# Reading a minibinder's interface with Pseudomonas Ves

The surface covered on Ves, the various environmental stresses-induced protein of Pseudomonas, runs from strands and a short helical turn near the start of the chain, across a cluster of arginines, to neighbouring loops bearing aromatic side chains. The 63-residue binder meets it with two helices and a C-terminal tail.

Target sequence: MSTFTRLPASLHRRMPWRNGLGTTLEIARDTAADDWGWRVSLADVAQSGAFSPFAGMTRIISVIQGPGMRLDVGGVLSPALHRWEAFTFSGDAQVHCQLIGGPIRDFNLIYRADRYRASLDWLQVKGQLQLKDSQATMLFCADGALSLEGDRQNMAVGTLDAVLIQGSNGPVSFCLEGNAQVCLISLQPIRAT

Starting binder: NLKALSLAIQQMMYALYDQMVEENKDSEDLEELKEDFQELFDEFIKILRALAGGSYDDEEEYQ

Co-folded model of the target and the binder:
Amino acid sequence: MSTFTRLPASLHRRMPWRNGLGTTLEIARDTAADDWGWRVSLADVAQSGAFSPFAGMTRIISVIQGPGMRLDVGGVLSPALHRWEAFTFSGDAQVHCQLIGGPIRDFNLIYRADRYRASLDWLQVKGQLQLKDSQATMLFCADGALSLEGDRQNMAVGTLDAVLIQGSNGPVSFCLEGNAQVCLISLQPIRAT
Amino acid sequence: NLKALSLAIQQMMYALYDQMVEENKDSEDLEELKEDFQELFDEFIKILRALAGGSYDDEEEYQ
Repeated sequence: MSTFTRLPASLHRRMPWRNGLGTTLEIARDTAADDWGWRVSLADVAQSGAFSPFAGMTRIISVIQGPGMRLDVGGVLSPALHRWEAFTFSGDAQVHCQLIGGPIRDFNLIYRADRYRASLDWLQVKGQLQLKDSQATMLFCADGALSLEGDRQNMAVGTLDAVLIQGSNGPVSFCLEGNAQVCLISLQPIRAT
Repeated sequence: NLKALSLAIQQMMYALYDQMVEENKDSEDLEELKEDFQELFDEFIKILRALAGGSYDDEEEYQ
């Protein structure tokens, strides 16, 4: 039995940055506690500048609005990162963001790689798409809209909405229908002995 | 355990929001109801995080 929980964009939690240079919208985290193991968020970046470190974490960042950015990660410059081009880097690094041509909005997965195995994939849905035995644990609609149907559940998924996907028996099958740019995330716990 | 209970309650709040929107979809006050729910939701999450051993106020400098 699978459970789909819609996370409406209107309830993403707003967290202004202390330096006043941007805002984070938190979509979800794995636990209410401060020692969370993964967090998914949006950020509006109005100008080039430093990004905060997240010690002990891995980050996967994607541009979802705007012309793009380059990241200087510990002195190593990334390629130009345009929309839907996921980029993975260490949260331990000193990171400086160079905007390519104006403000951006990014989509951020931050997680503890000693606690979770993660994957993140962008795809475009045009019409109907069947996902069979997917390992996804979250779906995010970055642009457009769609409906999700699976395990006798049906829901509308609008722009900036997310869906938590919880399968009690492993992989989950579901169908997407619409016209949207979608991110599928898999976050699978790693047991420690 | 408390972490599992707090996450279950949080997920129930998402469902309550969707129900409120559906029941009031033709109301002239819908946007105010959404804003009121959002404020309640934010305060509720702060309380859940404090009960789970975190701080009451959200930390800033996220990115």

All structures and effects on binding here come from computation, with no experiment behind them. Each variant mutates the binder and is compared with the best design so far, which changes only where stated.

## The helix ends and the tail

What is the net effect of aspartate 18 to asparagine with glutamate 59 to aspartate? Binder Asp18 forms a salt bridge with target Arg6, while Glu59 grazes target Met15 and Arg18.

Result: Essentially no net effect on predicted binding. Asn18 packs on target Arg6 and hydrogen bonds to its side chain and backbone, which may compensate for the lost charge. Asp59 remains peripheral.

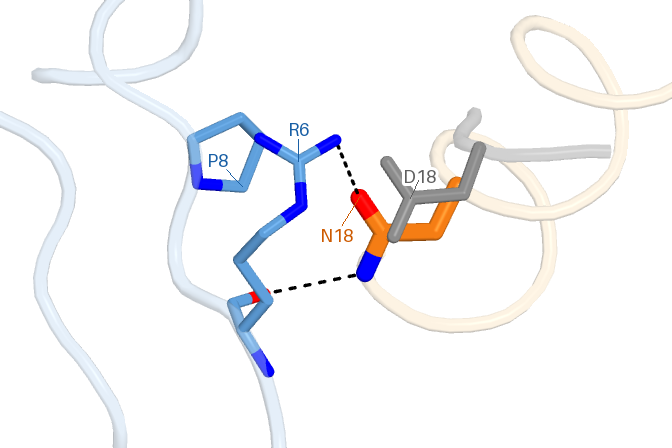
Aspartate 18 to asparagine near target Arg6 and Pro8, with the old side chain gray, the new one orange and target residues blue. Each close-up shows one of several predicted models, with close polar atoms joined by dashes; the description keeps to bonds found in a majority of the models.

How does the variant with alanine 52 to asparagine and glutamate 60 to tyrosine compare? Binder Ala52 rests on target Ala32 and Ala33, and Glu60 on target Trp17.

Result: It outperforms the starting design in predicted affinity, and both mutations are carried forward. Asn52 keeps the alanine contacts. Tyr60 packs on target Met15 and Pro16, and its backbone hydrogen bonds to target Arg18. The ring may suit this nonpolar patch, though neither mutation is tested alone.

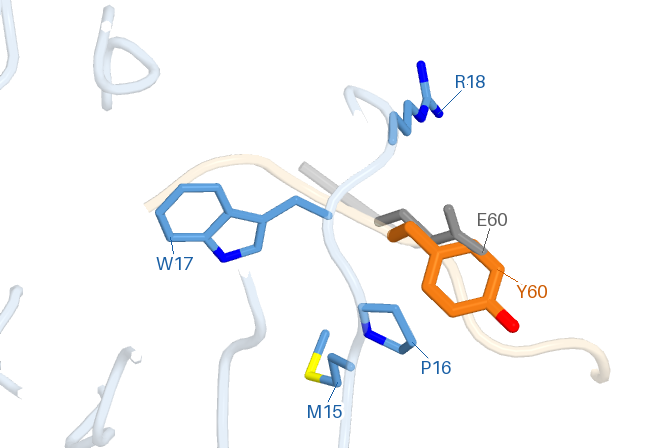
Glutamate 60 to tyrosine beside target Met15, Pro16, Trp17 and Arg18.

Does phenylalanine 41 to valine with tyrosine 60 to aspartate enhance binding? Binder Phe41 packs on target Leu11, and Tyr60 on target Met15 and Pro16.

Result: No, predicted binding falls sharply, and the binder cannot be placed reliably. Valine may be too short to cover the leucine, but two aromatic rings disappear together, so the cause is uncertain.

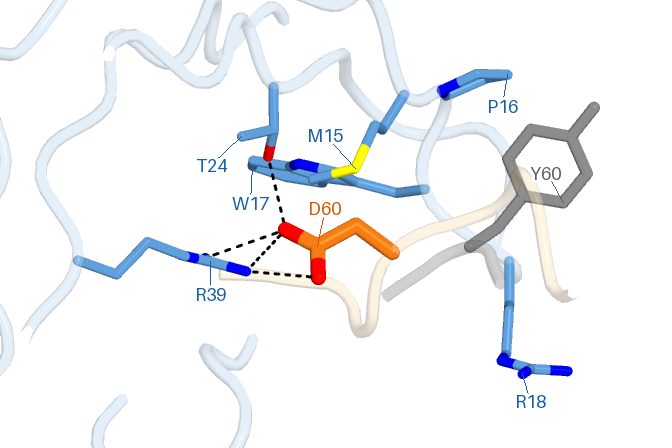
Tyrosine 60 to aspartate among target Met15, Pro16, Trp17, Arg18 and Arg39.

What is the net effect of lysine 3 to histidine with tyrosine 62 to serine? Binder Lys3 skims target Thr31, Ala33 and Asp35. Tyr62 packs on target Asn19, Phe51 and Ser52.

Result: A net loss in predicted binding. His3 stays marginal. Ser62 touches target Trp17 and adds hydrogen bonds to target Ser52, which perhaps cannot replace the ring's broad packing.

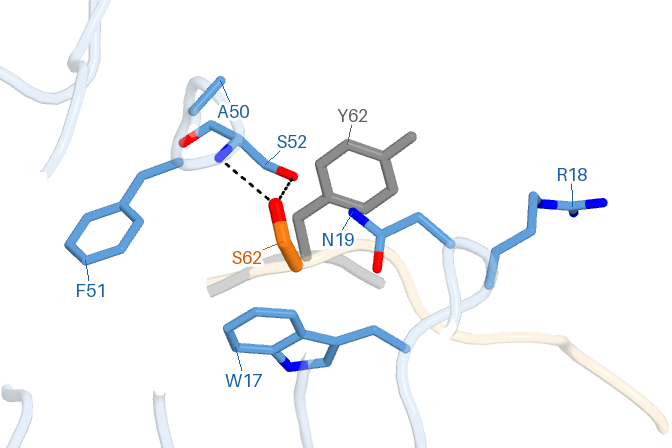
Tyrosine 62 to serine near target Trp17, Asn19, Phe51 and Ser52.

## The helical face over the target's first residues

How does leucine 7 to phenylalanine with phenylalanine 37 to leucine compare? Binder Leu7 lies at the fringe of target Arg29 and Asp30, and Phe37 packs on target Leu11.

Result: It falls far short of the best design so far in predicted affinity, with no dependable pose. The swap may disturb both the cover over the target leucine and the fit between the binder's helices.

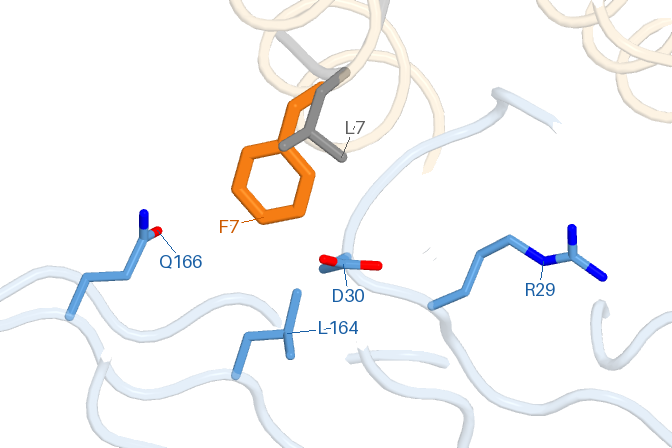
Leucine 7 to phenylalanine near target Arg29, Asp30, Leu164 and Gln166.

Does tyrosine 14 to methionine with leucine 48 to isoleucine enhance binding? Binder Tyr14 spans target Thr5, Leu7, Pro8 and Leu11, whereas Leu48 only brushes target Ala32.

Result: No, modelled binding is greatly reduced and the placement is uncertain. A flexible methionine probably covers this patch less well than a flat ring, although the branched isoleucine could also strain its helix.

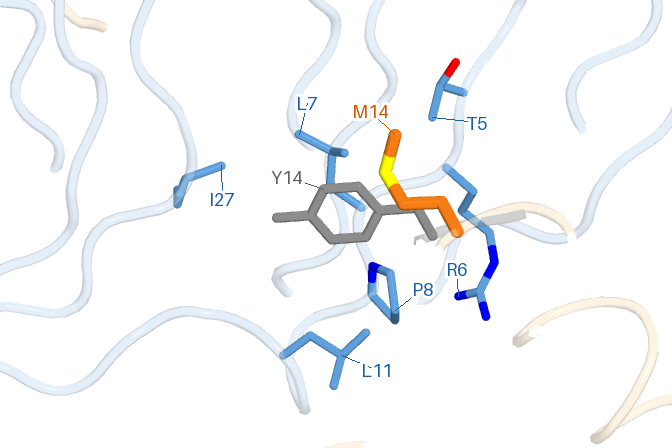
Tyrosine 14 to methionine, overlaid on the earlier design's pose, with target Thr5, Leu7, Pro8 and Leu11.

What is the net effect of phenylalanine 41 to threonine with glutamate 59 to threonine? Binder Phe41 sits on target Leu11, and Glu59 grazes target Met15.

Result: A large net loss in predicted binding. Thr41 scarcely reaches the leucine, and Thr59 only skims target Pro16. Binder Tyr14 also loses target Thr5, and Tyr60 loses target Met15 and Pro16, suggesting that a smaller residue at 41 may loosen the wider interface.

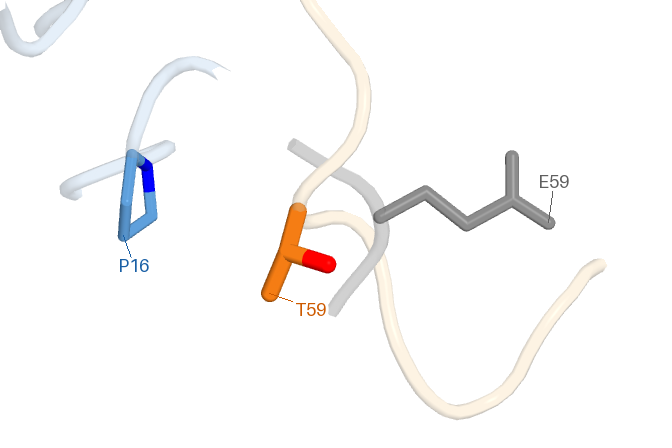
Glutamate 59 to threonine beside target Pro16.

## The arginine cluster and the tail

How does glutamine 38 to lysine with arginine 49 to glutamate compare? Binder Gln38 packs on target Leu11. Arg49 pairs with target Glu26 and packs on target Arg29 and Ala32, close to the like charges of target Arg13 and Arg29.

Result: It falls short in predicted affinity. Lys38 keeps the packing and hydrogen bonds to the backbone of target Leu11 and His12. Glu49 pairs with target Arg13 but sits near the negative Glu26, while binder Asp42 loses its bridge to that arginine. The reversal seems to trade one repulsion for another.

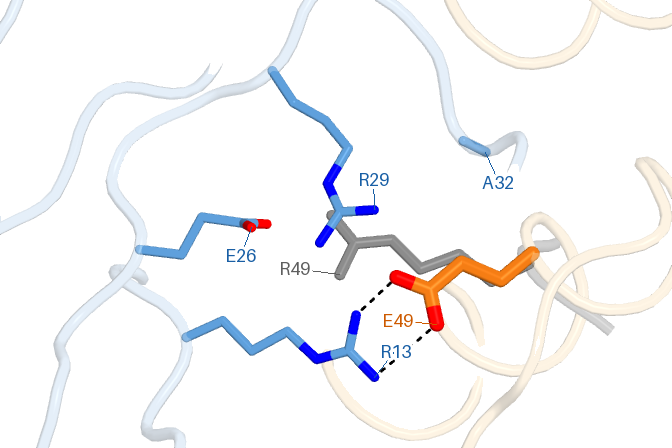
Arginine 49 to glutamate among target Arg13, Glu26, Arg29 and Ala32.

Does serine 6 to arginine with aspartate 42 to glycine enhance binding? Binder Ser6 lightly touches target Ala32, and Asp42 forms a salt bridge with target Arg13.

Result: No, binding is predicted to drop steeply, and no trustworthy pose emerges. Glycine removes the bridge and tends to weaken helices, while arginine adds bulk and charge near a positive surface. Either could be responsible.

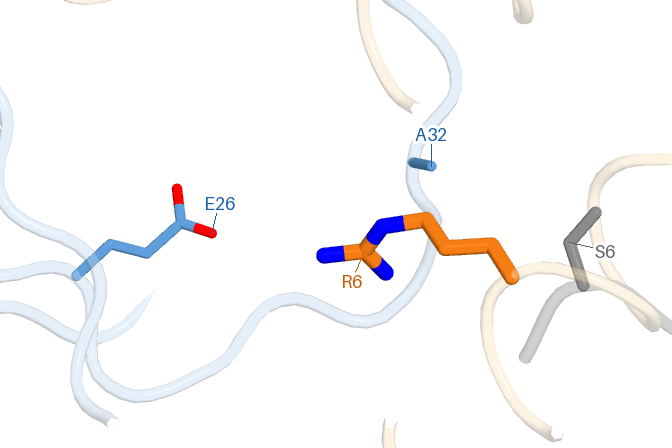
Serine 6 to arginine near target Glu26 and Ala32.

What is the net effect of glutamate 61 to methionine with glutamine 63 to phenylalanine? Binder Glu61 pairs with target Arg39 and packs on target Phe54. Gln63 lies against target Trp17 and Phe51 and hydrogen bonds to target Asp106 and Asn108.

Result: A net loss in computed binding. Met61 barely reaches target Arg18. Phe63 packs more widely, adding target Ala43 and Ile61, but cannot make the side-chain hydrogen bonds. Extra packing apparently fails to repay the lost polar contacts.

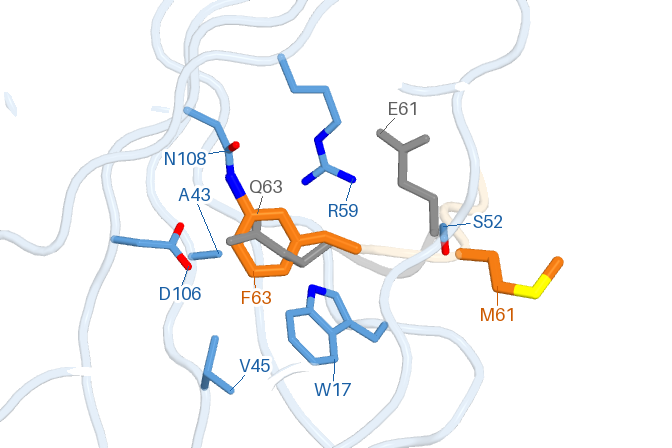
Glutamine 63 to phenylalanine and glutamate 61 to methionine, with target Trp17, Ala43, Asp106 and Asn108.

How does tyrosine 60 to glutamate with glutamate 61 to aspartate compare? Binder Tyr60 covers target Met15 and Pro16, while Glu61 bridges to target Arg39.

Result: It closely matches the best design so far in predicted affinity. Glu60 packs on target Met15, hydrogen bonds to target Thr24 and takes over the Arg39 bridge. Asp61 pairs with target Arg18. The tail seems able to rearrange its acids, so a ring at 60 is not essential.

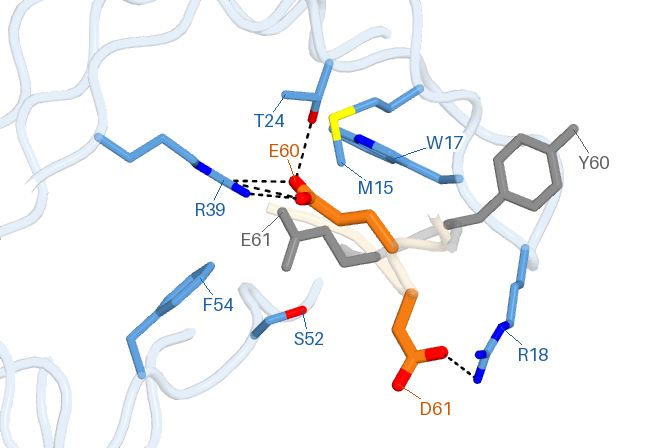
Tyrosine 60 to glutamate and glutamate 61 to aspartate, with target Met15, Arg18, Thr24 and Arg39.

Does glutamine 38 to threonine with isoleucine 45 to aspartate enhance binding? Binder Gln38 rests on target Leu11, and Ile45 on target Arg13.

Result: No, it reduces predicted binding. Thr38 still packs on the leucine, and Asp45 gains a salt bridge with the arginine, so the contacts do not readily explain the loss. Both new residues are relatively poor helix formers, which may matter.

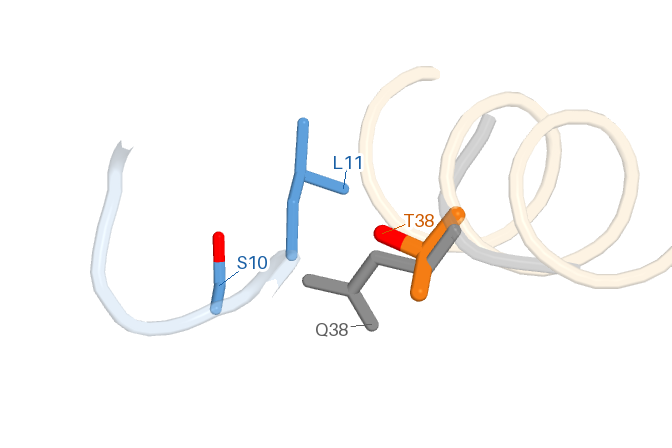
Glutamine 38 to threonine beside target Ser10 and Leu11.

What is the net effect of leucine 48 to phenylalanine with glutamate 61 to lysine? Binder Leu48 grazes target Ala32, and Glu61 pairs with target Arg39.

Result: A large net loss in predicted binding, without a reliable pose. Lysine would bring positive charge toward the arginine, and the larger ring may crowd the binder's helices.

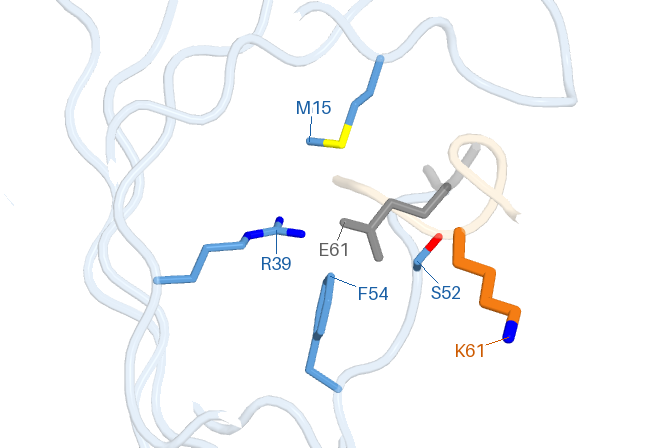
Glutamate 61 to lysine near target Met15, Arg39, Ser52 and Phe54.

## Along the edges of the helices

How does tyrosine 17 to arginine with aspartate 58 to tyrosine compare? Binder Tyr17 packs on target Pro8 and Leu11 and hydrogen bonds to target Ser10. Asp58 pairs with target Arg13.

Result: It falls far short in predicted affinity, and its position on the target is unresolved. Losing a well-seated ring and a complementary charge together plausibly accounts for this.

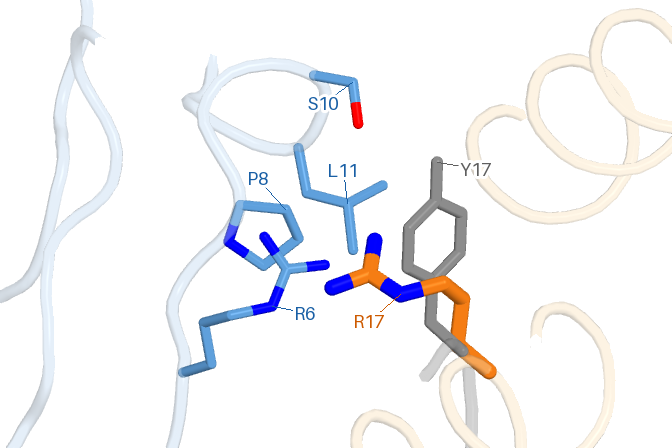
Tyrosine 17 to arginine, overlaid on the earlier design's pose, with target Arg6, Pro8, Ser10 and Leu11.

Does arginine 49 to serine with asparagine 52 to valine enhance binding? Binder Arg49 reaches target Glu26, Arg29 and Ala32, and Asn52 rests on target Ala32 and Ala33.

Result: No, modelled binding is much weaker. Val52 keeps the alanine contacts, but Ser49 only hydrogen bonds to the backbone of target Ala32. New contacts from the first helix apparently do not offset the arginine's lost reach and salt bridge.

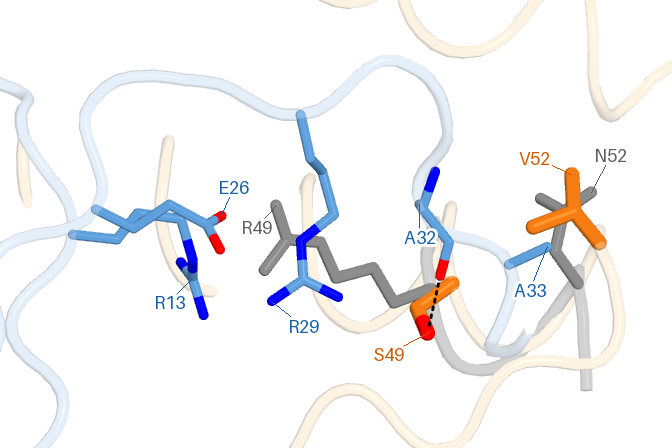
Arginine 49 to serine and asparagine 52 to valine, with target Glu26, Arg29, Ala32 and Ala33.

What is the net effect of aspartate 18 to valine with leucine 48 to glutamate? Binder Asp18 pairs with target Arg6, and Leu48 brushes target Ala32.

Result: A large net loss in predicted binding, with no credible placement. Unlike asparagine, valine offers the arginine no side-chain hydrogen bond. Every variant altering Leu48 also fares poorly despite its slight target contact, hinting at a role in the binder's fold.

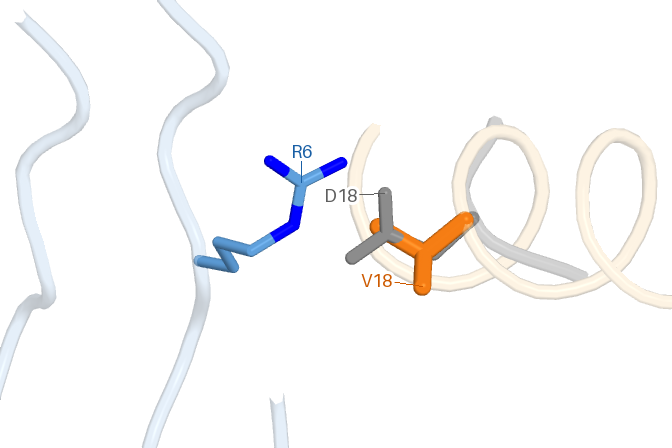
Aspartate 18 to valine, overlaid on the earlier design's pose, beside target Arg6.

How does glutamine 11 to leucine with glutamine 38 to lysine compare? Binder Gln11 skims target Thr5, Leu164 and Gln166, while Gln38 packs on target Leu11.

Result: It outperforms the best design so far in predicted affinity, and both mutations are carried forward. The binder's new Leu11 packs on target Thr5 and Leu164, probably a better match for their nonpolar surfaces. Lys38 again hydrogen bonds to the backbone of target Leu11 and His12. Either may contribute, and the earlier loss with Lys38 now seems more likely due to Glu49.

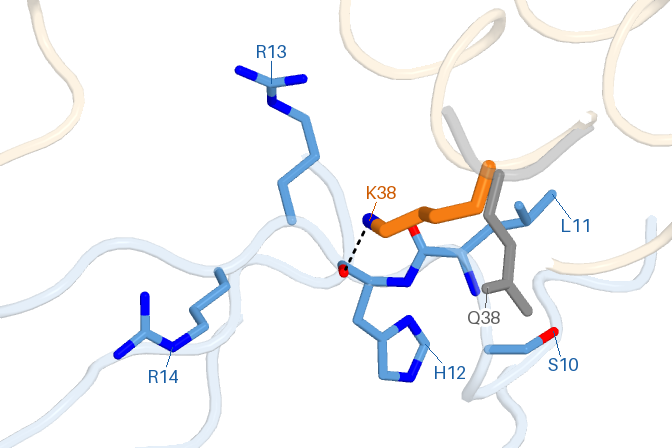
Glutamine 38 to lysine near target Ser10, Leu11, His12 and Arg13.

Does phenylalanine 41 to tyrosine with arginine 49 to phenylalanine enhance binding? Binder Phe41 covers target Leu11, and Arg49 pairs with target Glu26.

Result: No, predicted binding is far weaker. Tyr41 still covers the leucine, and Phe49 packs on target Arg13, Arg29 and Ala32, but the salt bridge is gone. Binder Phe37 loses its target contact and Lys38 its hydrogen bonds, perhaps because the added hydroxyl shifts its neighbours.

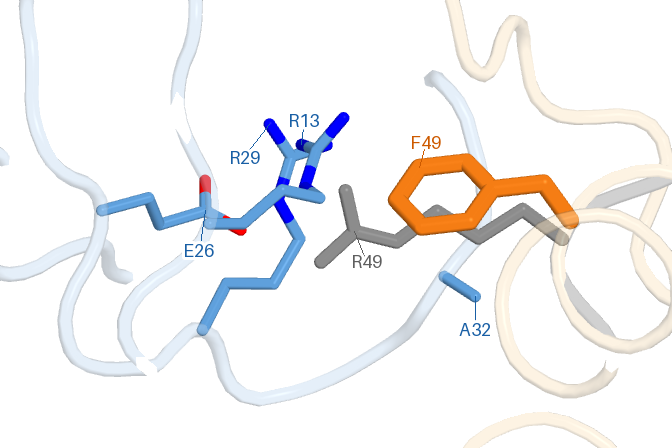
Arginine 49 to phenylalanine among target Arg13, Glu26, Arg29 and Ala32.

## The whole interface

The best design overall carries glutamine 11 to leucine, glutamine 38 to lysine, alanine 52 to asparagine and glutamate 60 to tyrosine. Its modelled interface is confident, and its predicted binding is far better than the starting design's.

Final binder: NLKALSLAIQLMMYALYDQMVEENKDSEDLEELKEDFKELFDEFIKILRALNGGSYDDEYEYQ

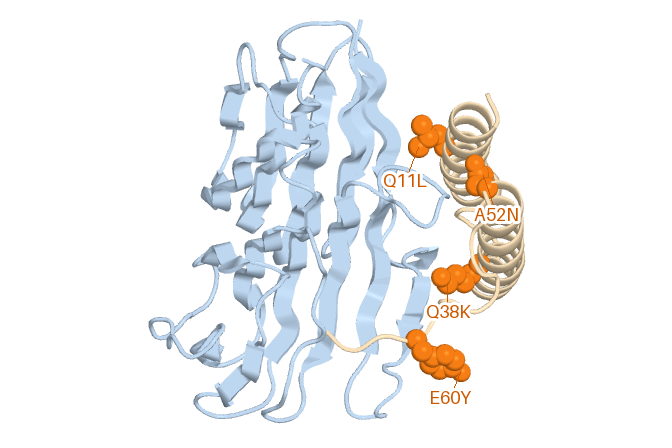
The final complex, with the target pale blue, the binder pale orange and side chains that differ from the start as orange spheres.

Because mutations come in pairs, the preferences at individual positions are inferences. The predictions favor aromatic cover over target Pro8 and Leu11, supplied by binder Tyr14, Tyr17, Phe37 and Phe41. Around it, they favor leucine at binder position 11 and lysine at 38, with an acid or amide at 18 facing target Arg6.

At the arginine cluster, the preferred binder has Asp42 and the nonpolar Ile45 against target Arg13, and Arg49 reaching target Glu26 despite the nearby positive charges. In the tail, the predictions favor an acid at 60 or 61 for target Arg39, a ring at 62, and glutamine at 63 for target Asp106 and Asn108.

They disfavor shrinking the helical aromatics, replacing binder Phe41, Leu48 or Arg49, and removing acids that face target arginines without supplying another polar partner.